The target surface covered by the binder was a patch of short strands and flanking loops, where exposed backbone lay among hydrophobic and charged side chains. It belonged to an autotransporter domain-containing protein from an unclassified Limnohabitans, and the binder was an 84-residue miniprotein.

Target sequence: MANDNTAPSNAEPKVQWGMSLGLNRYTESKMQLLGTEIGLHARLSGVNMLPNWQLEGDVLLGRQKYTSNGTGDLNGVLNVETRWRALAPVYRTGEGQEGLSAGLGLHTLWNDLRGTTTTNHAGYERLATQIWLPVRWTSAAAWELEGGLLLRGTHTSRLSQANSINADIHNTQKSGAYMQASTSLKLEDGTRLSPFVRFTSLGDSNTVRSGSQLWVEPRSQRWQIGAVLNF

Starting binder: PSRLRVGITSPALEPPPEHNLSDKKLDKVLDAVADVVDSLKDDGDLDSQPKDVYVEEDDDDGDLTVTLEYDDGDETVIEIEDDD

The two are predicted to dock like this:
């Protein structure tokens, strides 16, 4: 969420709200999810005990199409993503907001692939919970550039939903990174429109035994492109 | 030789491959493969899961030789001592 970054910081709490619309493309070696997402975004700054920190919450809801090599297609896959972040200033270039911030993020991602694909395969829910180490550059020219490294994640595949004799699978994700760029365009009525692009890459999970099989959550790439309307 | 595979978490559920290993030997093989694959990935020596896993049992001592075959034709060989 890019904002007017030339304003001096102050001690009073400020809340920024936004709504977003975007496109999400998630890929693994044998499948893809593609569709739209809408979001609600909040950024709180100037909290009394944490001056100059930014606390953020995001909730994204999407509707995706599953396509694959070998397991068919499935429409209407629901996506919910939440992000809860706290970033502290590390370096500021002046009295404005320009500078470097870093912190922690807790992200969740839920995919509801329950249903029967066009090839009669059964789907199931997937839930990821991830801890990220974000670093953000805020420019006086209304740009925000952000990257993050995955500290640790868990990924649950609810295979019992596809067949009740299967156990659910719990993997640990150990590596990943994202990058995001956004800017802010002031509209005639004073609201701000913030186009963004985000790329996330995750490595393979650990290998987990269940029954007579070994399971891995494969490496993935994800693009999100859209815009946030801030109030 | 028995053939195993590493599954990916996708909507496709395939039946397990056929094998002739006892449950105890299967457990040993699966644990060893999981540990080796994860270790190789952690070290940066492997960037994908194996394509196929083959197990051969030594008729004399019951030791197991597990071969991990990758998409590029490379192999990793694991030897598991039978402690019975």
């Amino acid at each position: 969420m890019a904002n007017d970054n030339t304003a001096p910081s102050n001690a009073e709490p400020k809340v920024q709200w936004g709504m977003s619309l975007g496109l999400n493309r998630y890929t693994e070696s044998k499948m893809q999810l593609l569709g739209t997402e809408i979001g609600l975004h909040a950024r709180l700054s100037g909290v009394n005990m944490l001056p100059n920190w930014q606390l953020e919450g995001d909730v994204l809801l999407g509707r995706q199409k599953y396509t694959s090599n070998g397991t068919g297609d499935l429409n209407g896959v629901l996506n919910v993503e939440t992000r809860w972040r706290a970033l502290a200033p590390v370096y500021r270039t002046g009295e404005g907001q320009e500078g470097l911030s870093a912190g922690l993020g807790l992200h969740t991602l839920w995919n509801d692939l329950r249903g029967t694909t066009t090839t009669n395969h059964a789907g199931y829910e997937r839930l990821a919970t991830q801890i990220w180490l974000p670093v953000r550059w805020t420019s006086a020219a209304a740009w925000e550039l952000e990257g993050g490294l995955l500290l640790r994640g868990t990924h649950t595949s609810r295979l019992s939903q596809a067949n009740s004799i299967n156990a659910d699978i719990h993997n640990t994700q150990k590596s990943g990174a994202y990058m995001q760029a956004s800017t802010s365009l002031k509209l005639e009525d004073g609201t701000r429109l913030s186009p963004f692009v985000r790329f996330t890459s995750l490595g393979d999970s650990n290998t987990v035994r269940s029954g007579s099989q070994l399971w891995v959550e494969p490496r993935s790439q994800r693009w999100q492109i859209g815009a946030v309307l801030n109030f | 030789p028995s053939r195993l595979r590493v599954g990916i978490t996708s909507p496709a559920l395939e039946p397990p491959p056929e094998h002739n290993l006892s449950d105890k030997k299967l457990d040993k093989v699966l644990d060893a493969v999981a540990d080796v694959v994860d270790s190789l990935k952690d070290d940066g020596d492997l960037d994908s899961q194996p394509k196929d896993v083959y197990v051969e049992e030594d008729d004399d001592d019951g030791d197991l030789t597990v071969t991990l075959e990758y998409d590029d034709g490379d192999e990793t060989v694991i030897e598991i001592e039978d402690d019975d």

All structures and binding effects described here were computed, and none was measured. Each mutant was made from the best binder up to that point, called the template, and compared with it.

The first swap, Asp42Arg, altered a helix residue that formed a salt bridge with the target's Lys174. As a result, predicted affinity was lost. The mutant could not be placed reliably on the target, perhaps because an attractive charge pair had become a repulsive one.

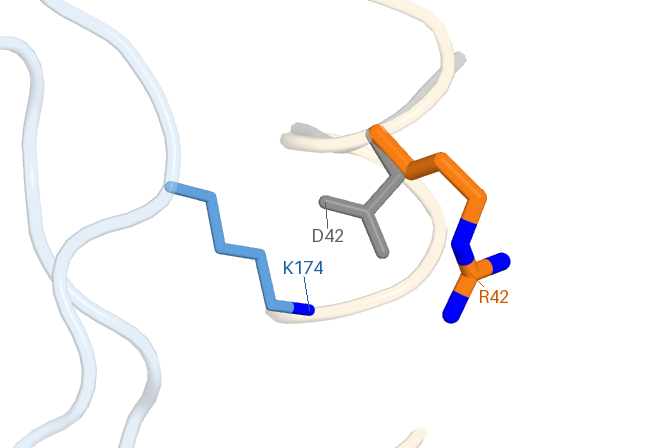
Asp42Arg near target Lys174, overlaid on the template's pose, with the old side chain gray, the new one orange and target residues blue. Throughout, dashed lines are the polar contacts of just the one model drawn; the text goes by what most predictions agree on, which may be fewer bonds.

Leu13Tyr and Lys51Ile came together. Leu13, in a loop, lay against the target's Leu159, Ala162 and Trp215, while Lys51, on the second strand, had no lasting partner. For this mutant, computed affinity improved greatly, and it became the template. Tyr13 kept the leucine's contacts, added the target's Tyr124, and hydrogen-bonded to Asn166 and, backbone to backbone, to Ala122. Ile51 remained out of contact. Elsewhere, the binder's Lys41 traded a salt bridge with target Asp204 for hydrogen bonds to Ser205 and Thr207. A large ring with a polar tip plausibly suited this partly hydrophobic, partly polar site, but neither swap was tested alone.

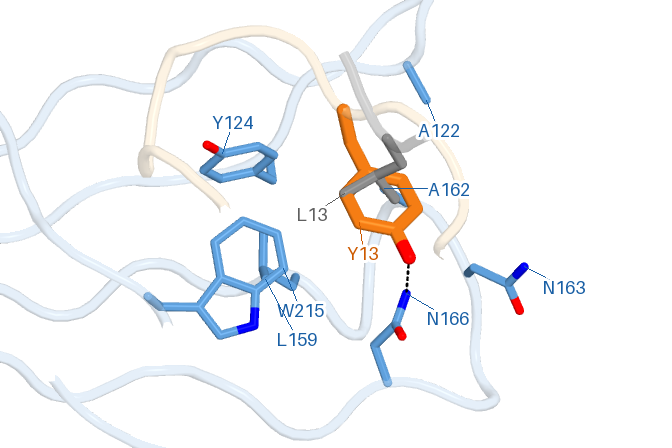
Leu13Tyr among target Ala122, Tyr124, Leu159, Ala162, Asn166 and Trp215.

Ala34Trp enlarged a helix residue that only grazed the target's Thr207 and Leu214. With this swap applied, modelled binding went down sharply. No convincing complex emerged, which suggested that the space between helix and target could not hold an indole ring.

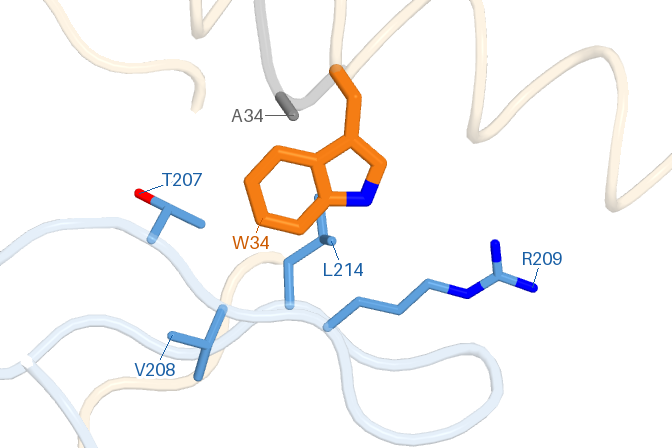
Ala34Trp beside target Thr207, Val208, Arg209 and Leu214.

Asp38Glu lengthened a helix side chain that hydrogen-bonded to the target's Thr207. As far as predicted binding went, the swap was about neutral, and the template stayed. Glu38 made the same bond, so either acid apparently could reach the threonine.

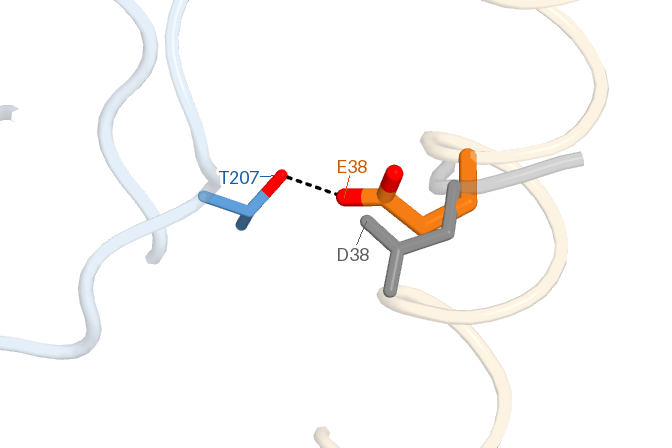
Asp38Glu with target Thr207.

Lys41Arg changed the helix residue that rested on the target's Asp204 and hydrogen-bonded to Thr207 and the backbone of Ser205. This mutant was expected to bind much less tightly than the template. Arg41 kept Asp204 and Thr207 and reached Val216, but lost the bond to Ser205. The broad guanidinium group may have fitted poorly where a compact amino group had served, despite carrying the same charge.

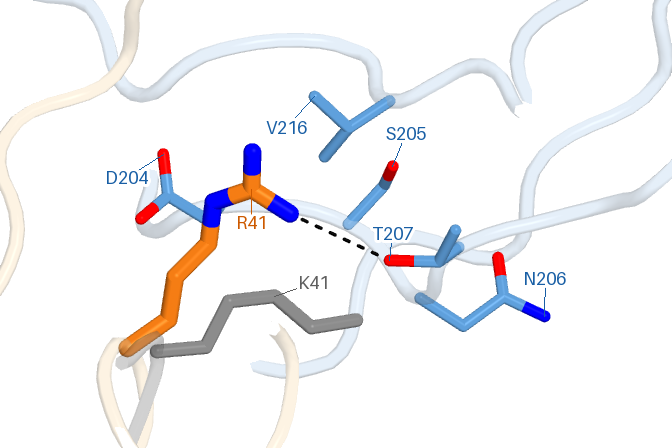
Lys41Arg with target Asp204, Ser205, Asn206, Thr207 and Val216.

Glu14Pro replaced a loop residue that touched and hydrogen-bonded to the target's His121. In the calculation, it seemed to hurt binding badly, and no dependable pose was found. Proline could not offer the carboxylate's hydrogen bond, and its ring may also have distorted the loop next to the binder's Tyr13.

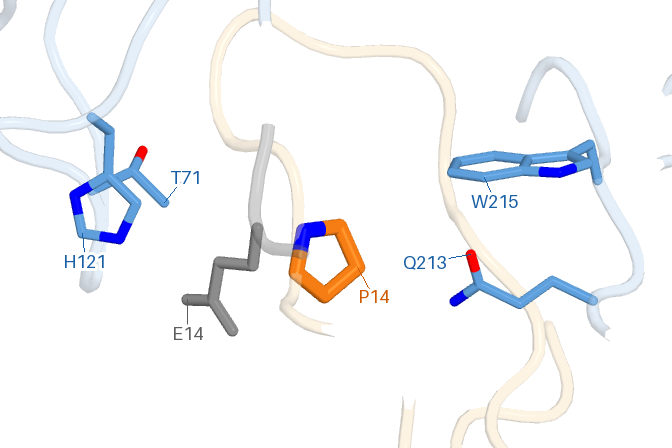
Glu14Pro near target Thr71, His121, Gln213 and Trp215.

Asp45Tyr fell on a loop position with no persistent target contact. With this swap, predicted affinity was lost. Tyr45 found no partner either, so the contacts did not explain the decline.

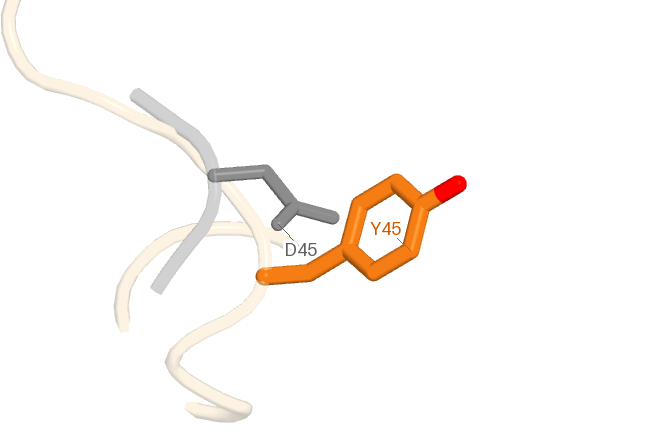
Asp45Tyr, with no target residue close enough to be drawn.

Asp47Lys reversed a charge in the same loop, at a residue that just brushed the target's Ser29. For this mutant, computed affinity declined steeply, and its placement was uncertain. So light a contact hardly accounted for that. The aspartate may have shaped the loop, or favored an approach to the target's basic side chains.

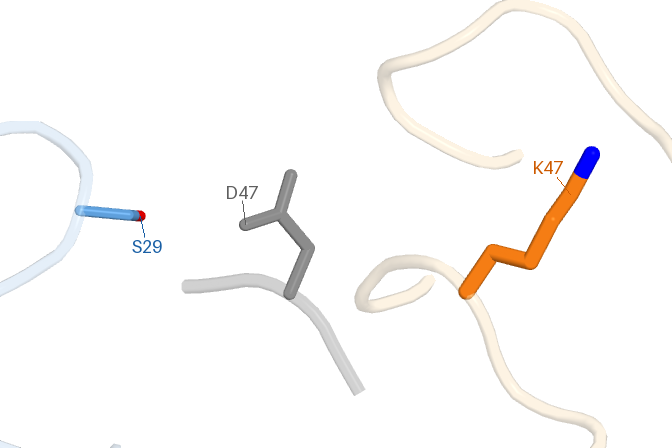
Asp47Lys near target Ser29, overlaid on the template's pose.

Ala34Trp was then combined with Ser48Asp. Ala34 lightly touched the target's Thr207 and Leu214, and Ser48, in the loop after the helix, leaned on Pro218. When both were applied, modelled binding fell a long way, with no trustworthy pose. The tryptophan had done as much alone, so little could be learned here about Asp48.

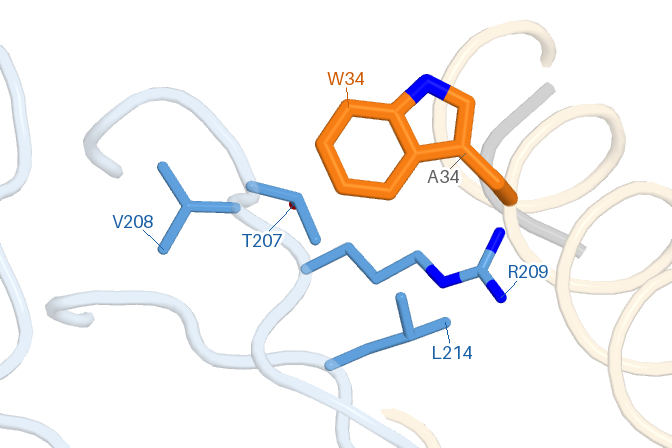
Ala34Trp, from the double mutant, beside target Thr207, Val208, Arg209 and Leu214.

Glu14Arg and Leu46Gln altered two loops, where Glu14 hydrogen-bonded to the target's His121 and Leu46 lay against Val216. For predicted binding, the pair was strongly detrimental, and the complex could not be modelled with confidence. Losing the acid beside the histidine, as with Glu14Pro, or making a hydrophobic contact polar could each have been responsible.

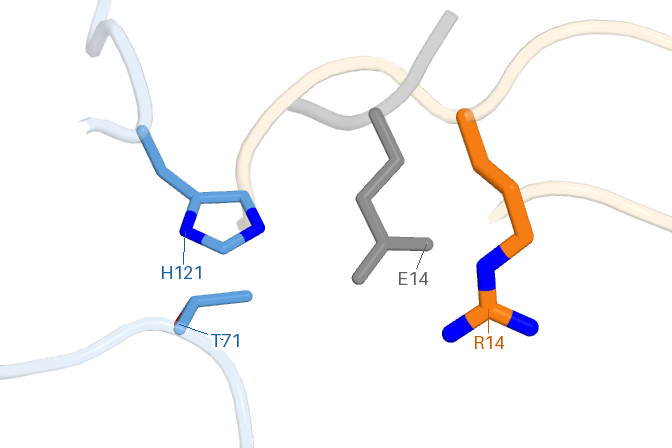
Glu14Arg near target Thr71 and His121.

Asp47Asn exchanged the acid that skimmed the target's Ser29 for an amide of similar size. The mutant was expected to bind far more weakly than the template, and it too lacked a reliable pose. Since asparagine and lysine both fared badly, the negative charge itself probably mattered, although the contacts did not show how.

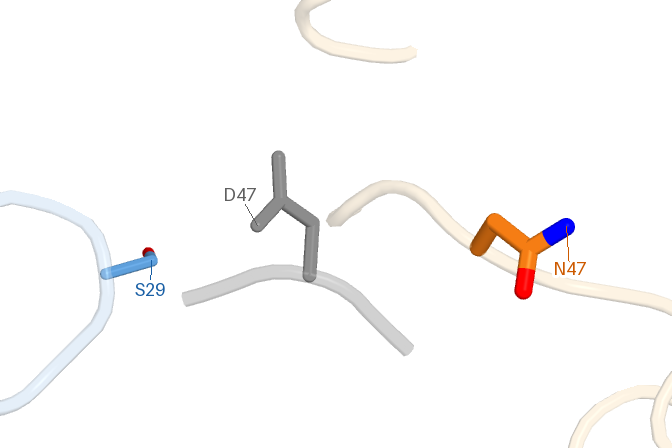
Asp47Asn near target Ser29, overlaid on the template's pose.

Leu30Trp and Val33Met enlarged residues on one face of the helix. Leu30 sat against the target's Arg209, Ser212 and Leu214, and Val33 shared Leu214. Together the swaps seemed very harmful to computed binding, leaving no well-defined complex. Crowding over the target strand was a likely cause, though it could not be assigned to either swap.

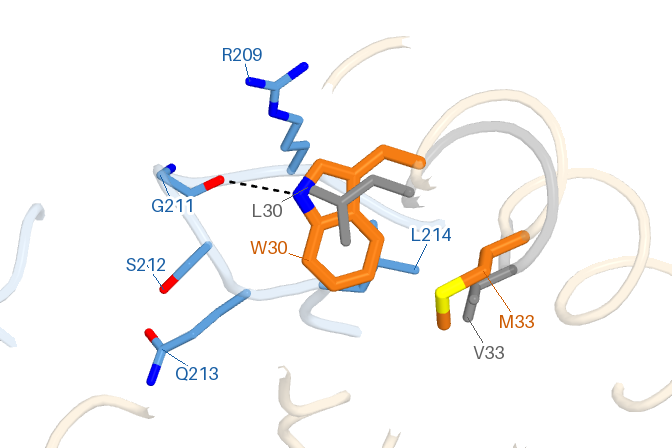
Leu30Trp and Val33Met with target Arg209, Gly211, Ser212, Gln213 and Leu214.

Leu30Val shortened that same leucine, which spanned the target's Arg209, Ser212 and Leu214. As a result, much predicted affinity was lost. Val30 still met Arg209 and Leu214 but no longer Ser212. Valine probably underfilled the site, and its branching close to the backbone is also less suited to a helix.

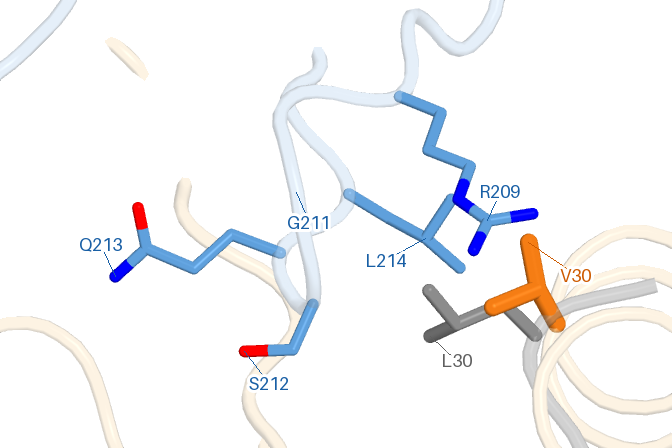
Leu30Val with target Arg209, Gly211, Ser212, Gln213 and Leu214.

Thr9Gly removed a side chain just past the binder's first strand. Thr9 touched the target's Ser157, Ile169 and Trp215, hydrogen-bonded to Val216 and Glu217, and paired its backbone with that of Val216. For this mutant, computed affinity improved, and it became the template. Gly9 retained only the backbone pairing, so the contacts alone did not explain the gain. Glycine may have relieved strain or let the chain settle more comfortably against the target strand.

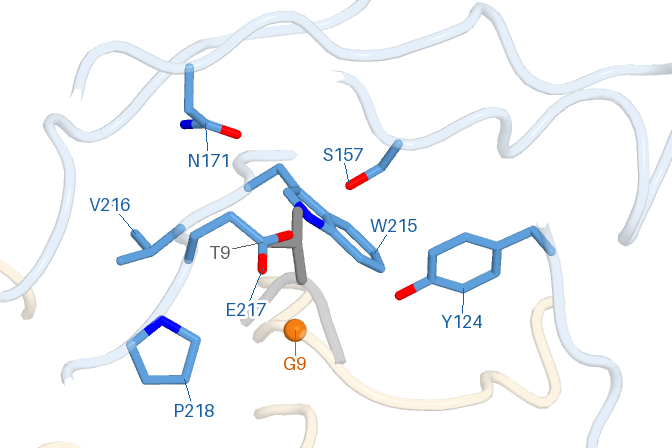
Thr9Gly with target Tyr124, Ser157, Trp215, Val216, Glu217 and Pro218.

Leu30Val was repeated on the new template, where Leu30 still covered the target's Arg209, Ser212 and Leu214. With the swap applied, modelled binding again dropped sharply. Val30 lost Ser212 as before. The binder's Leu4 picked up that serine, but this apparently could not replace the leucine's fit.

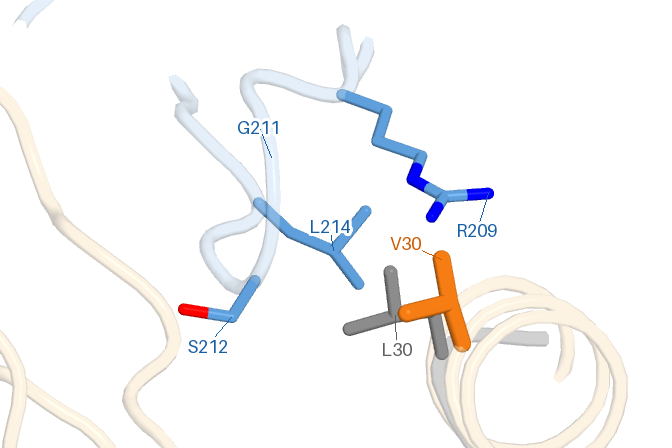
Leu30Val on the Gly9 template, with target Arg209, Gly211, Ser212 and Leu214.

Ser48Asp was next made alone. In this template, Ser48 hydrogen-bonded through its backbone to the target's Ser29, and also bonded to the backbone of Lys30. As far as predicted binding went, the swap was detrimental. Asp48 lost those bonds and merely rested against Lys30, without a salt bridge. Unlike a hydroxyl, a carboxylate cannot donate a hydrogen bond, which may have made it a poor partner for this stretch of backbone.

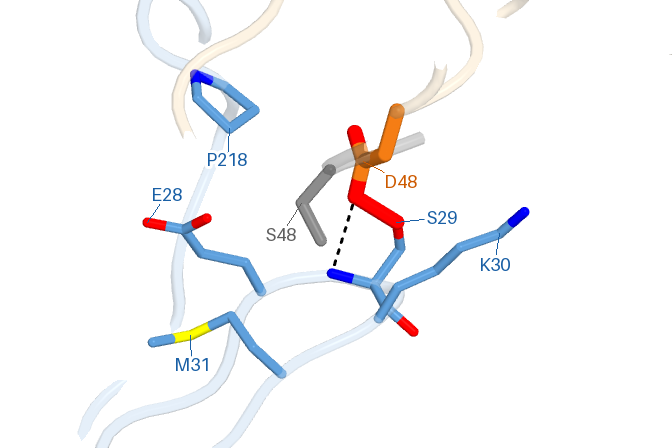
Ser48Asp with target Glu28, Ser29, Lys30, Met31 and Pro218.

Pro17Glu was paired with Leu46Tyr. Both were loop positions: Pro17 had no regular target contact, and Leu46 touched the target's Val216. The mutant was expected to bind much less tightly than the template, and no credible pose was obtained. Tyrosine may have been too bulky beside the valine, or losing the proline may have loosened its loop.

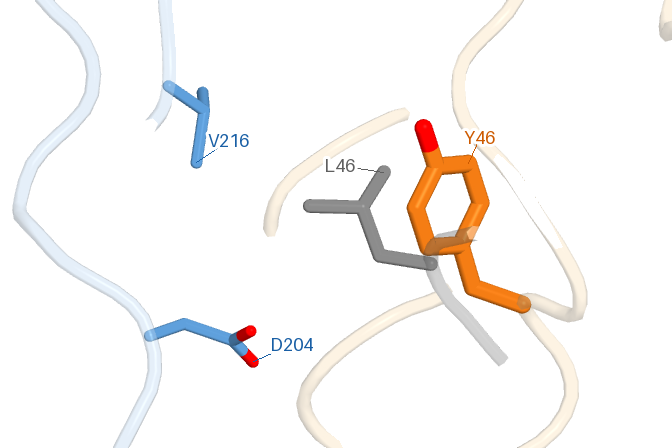
Leu46Tyr near target Asp204 and Val216, overlaid on the template's pose.

The best design overall carried Thr9Gly, Leu13Tyr and Lys51Ile. It was predicted to bind far better than the starting binder, with a confidently modelled interface.

Final binder: PSRLRVGIGSPAYEPPPEHNLSDKKLDKVLDAVADVVDSLKDDGDLDSQPIDVYVEEDDDDGDLTVTLEYDDGDETVIEIEDDD

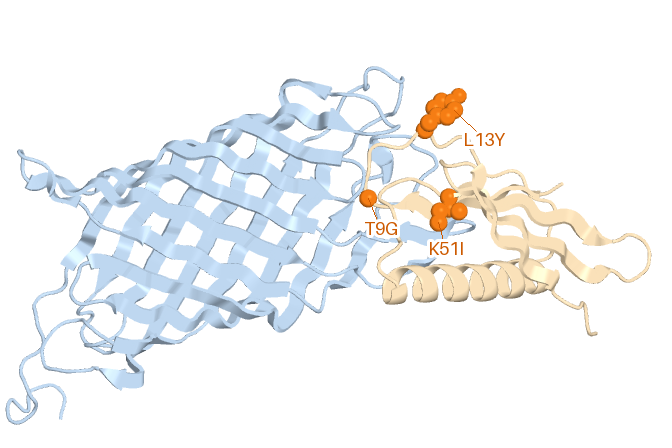
The final complex, with the target pale blue, the binder pale orange and the side chains that differ from the start as orange spheres.

The predictions favored a binder built around backbone pairing, with its Arg5, Gly7 and Gly9 laid along the target's Leu214 and Val216, and glycine preferred to threonine at position 9. Medium-sized hydrophobic side chains covered this pairing: the binder's Val6, Leu30 and Val33 on target Leu214, Leu46 on Val216, and Ile8 on Pro218. The binder's Pro11 met target Tyr66 and Leu113. Tyr13 was favored together with Ile51, although its contacts were no longer evident in the final model.

Around this core, the models favored specific polar groups. The binder's Asp27 and Asp71 formed salt bridges with target Arg209 and Lys30, respectively, and either acid served at position 38 opposite Thr207. Lysine suited position 41, facing the target loop from Asp204 to Thr207, and serine suited position 48, beside target Ser29 and Lys30. The changes to avoid, by these predictions, were bulk at binder position 34, a shorter side chain at 30, arginine at 41, aspartate at 48, and loss of the acids at 14, 42, 45 and 47, even where those acids scarcely touched the target.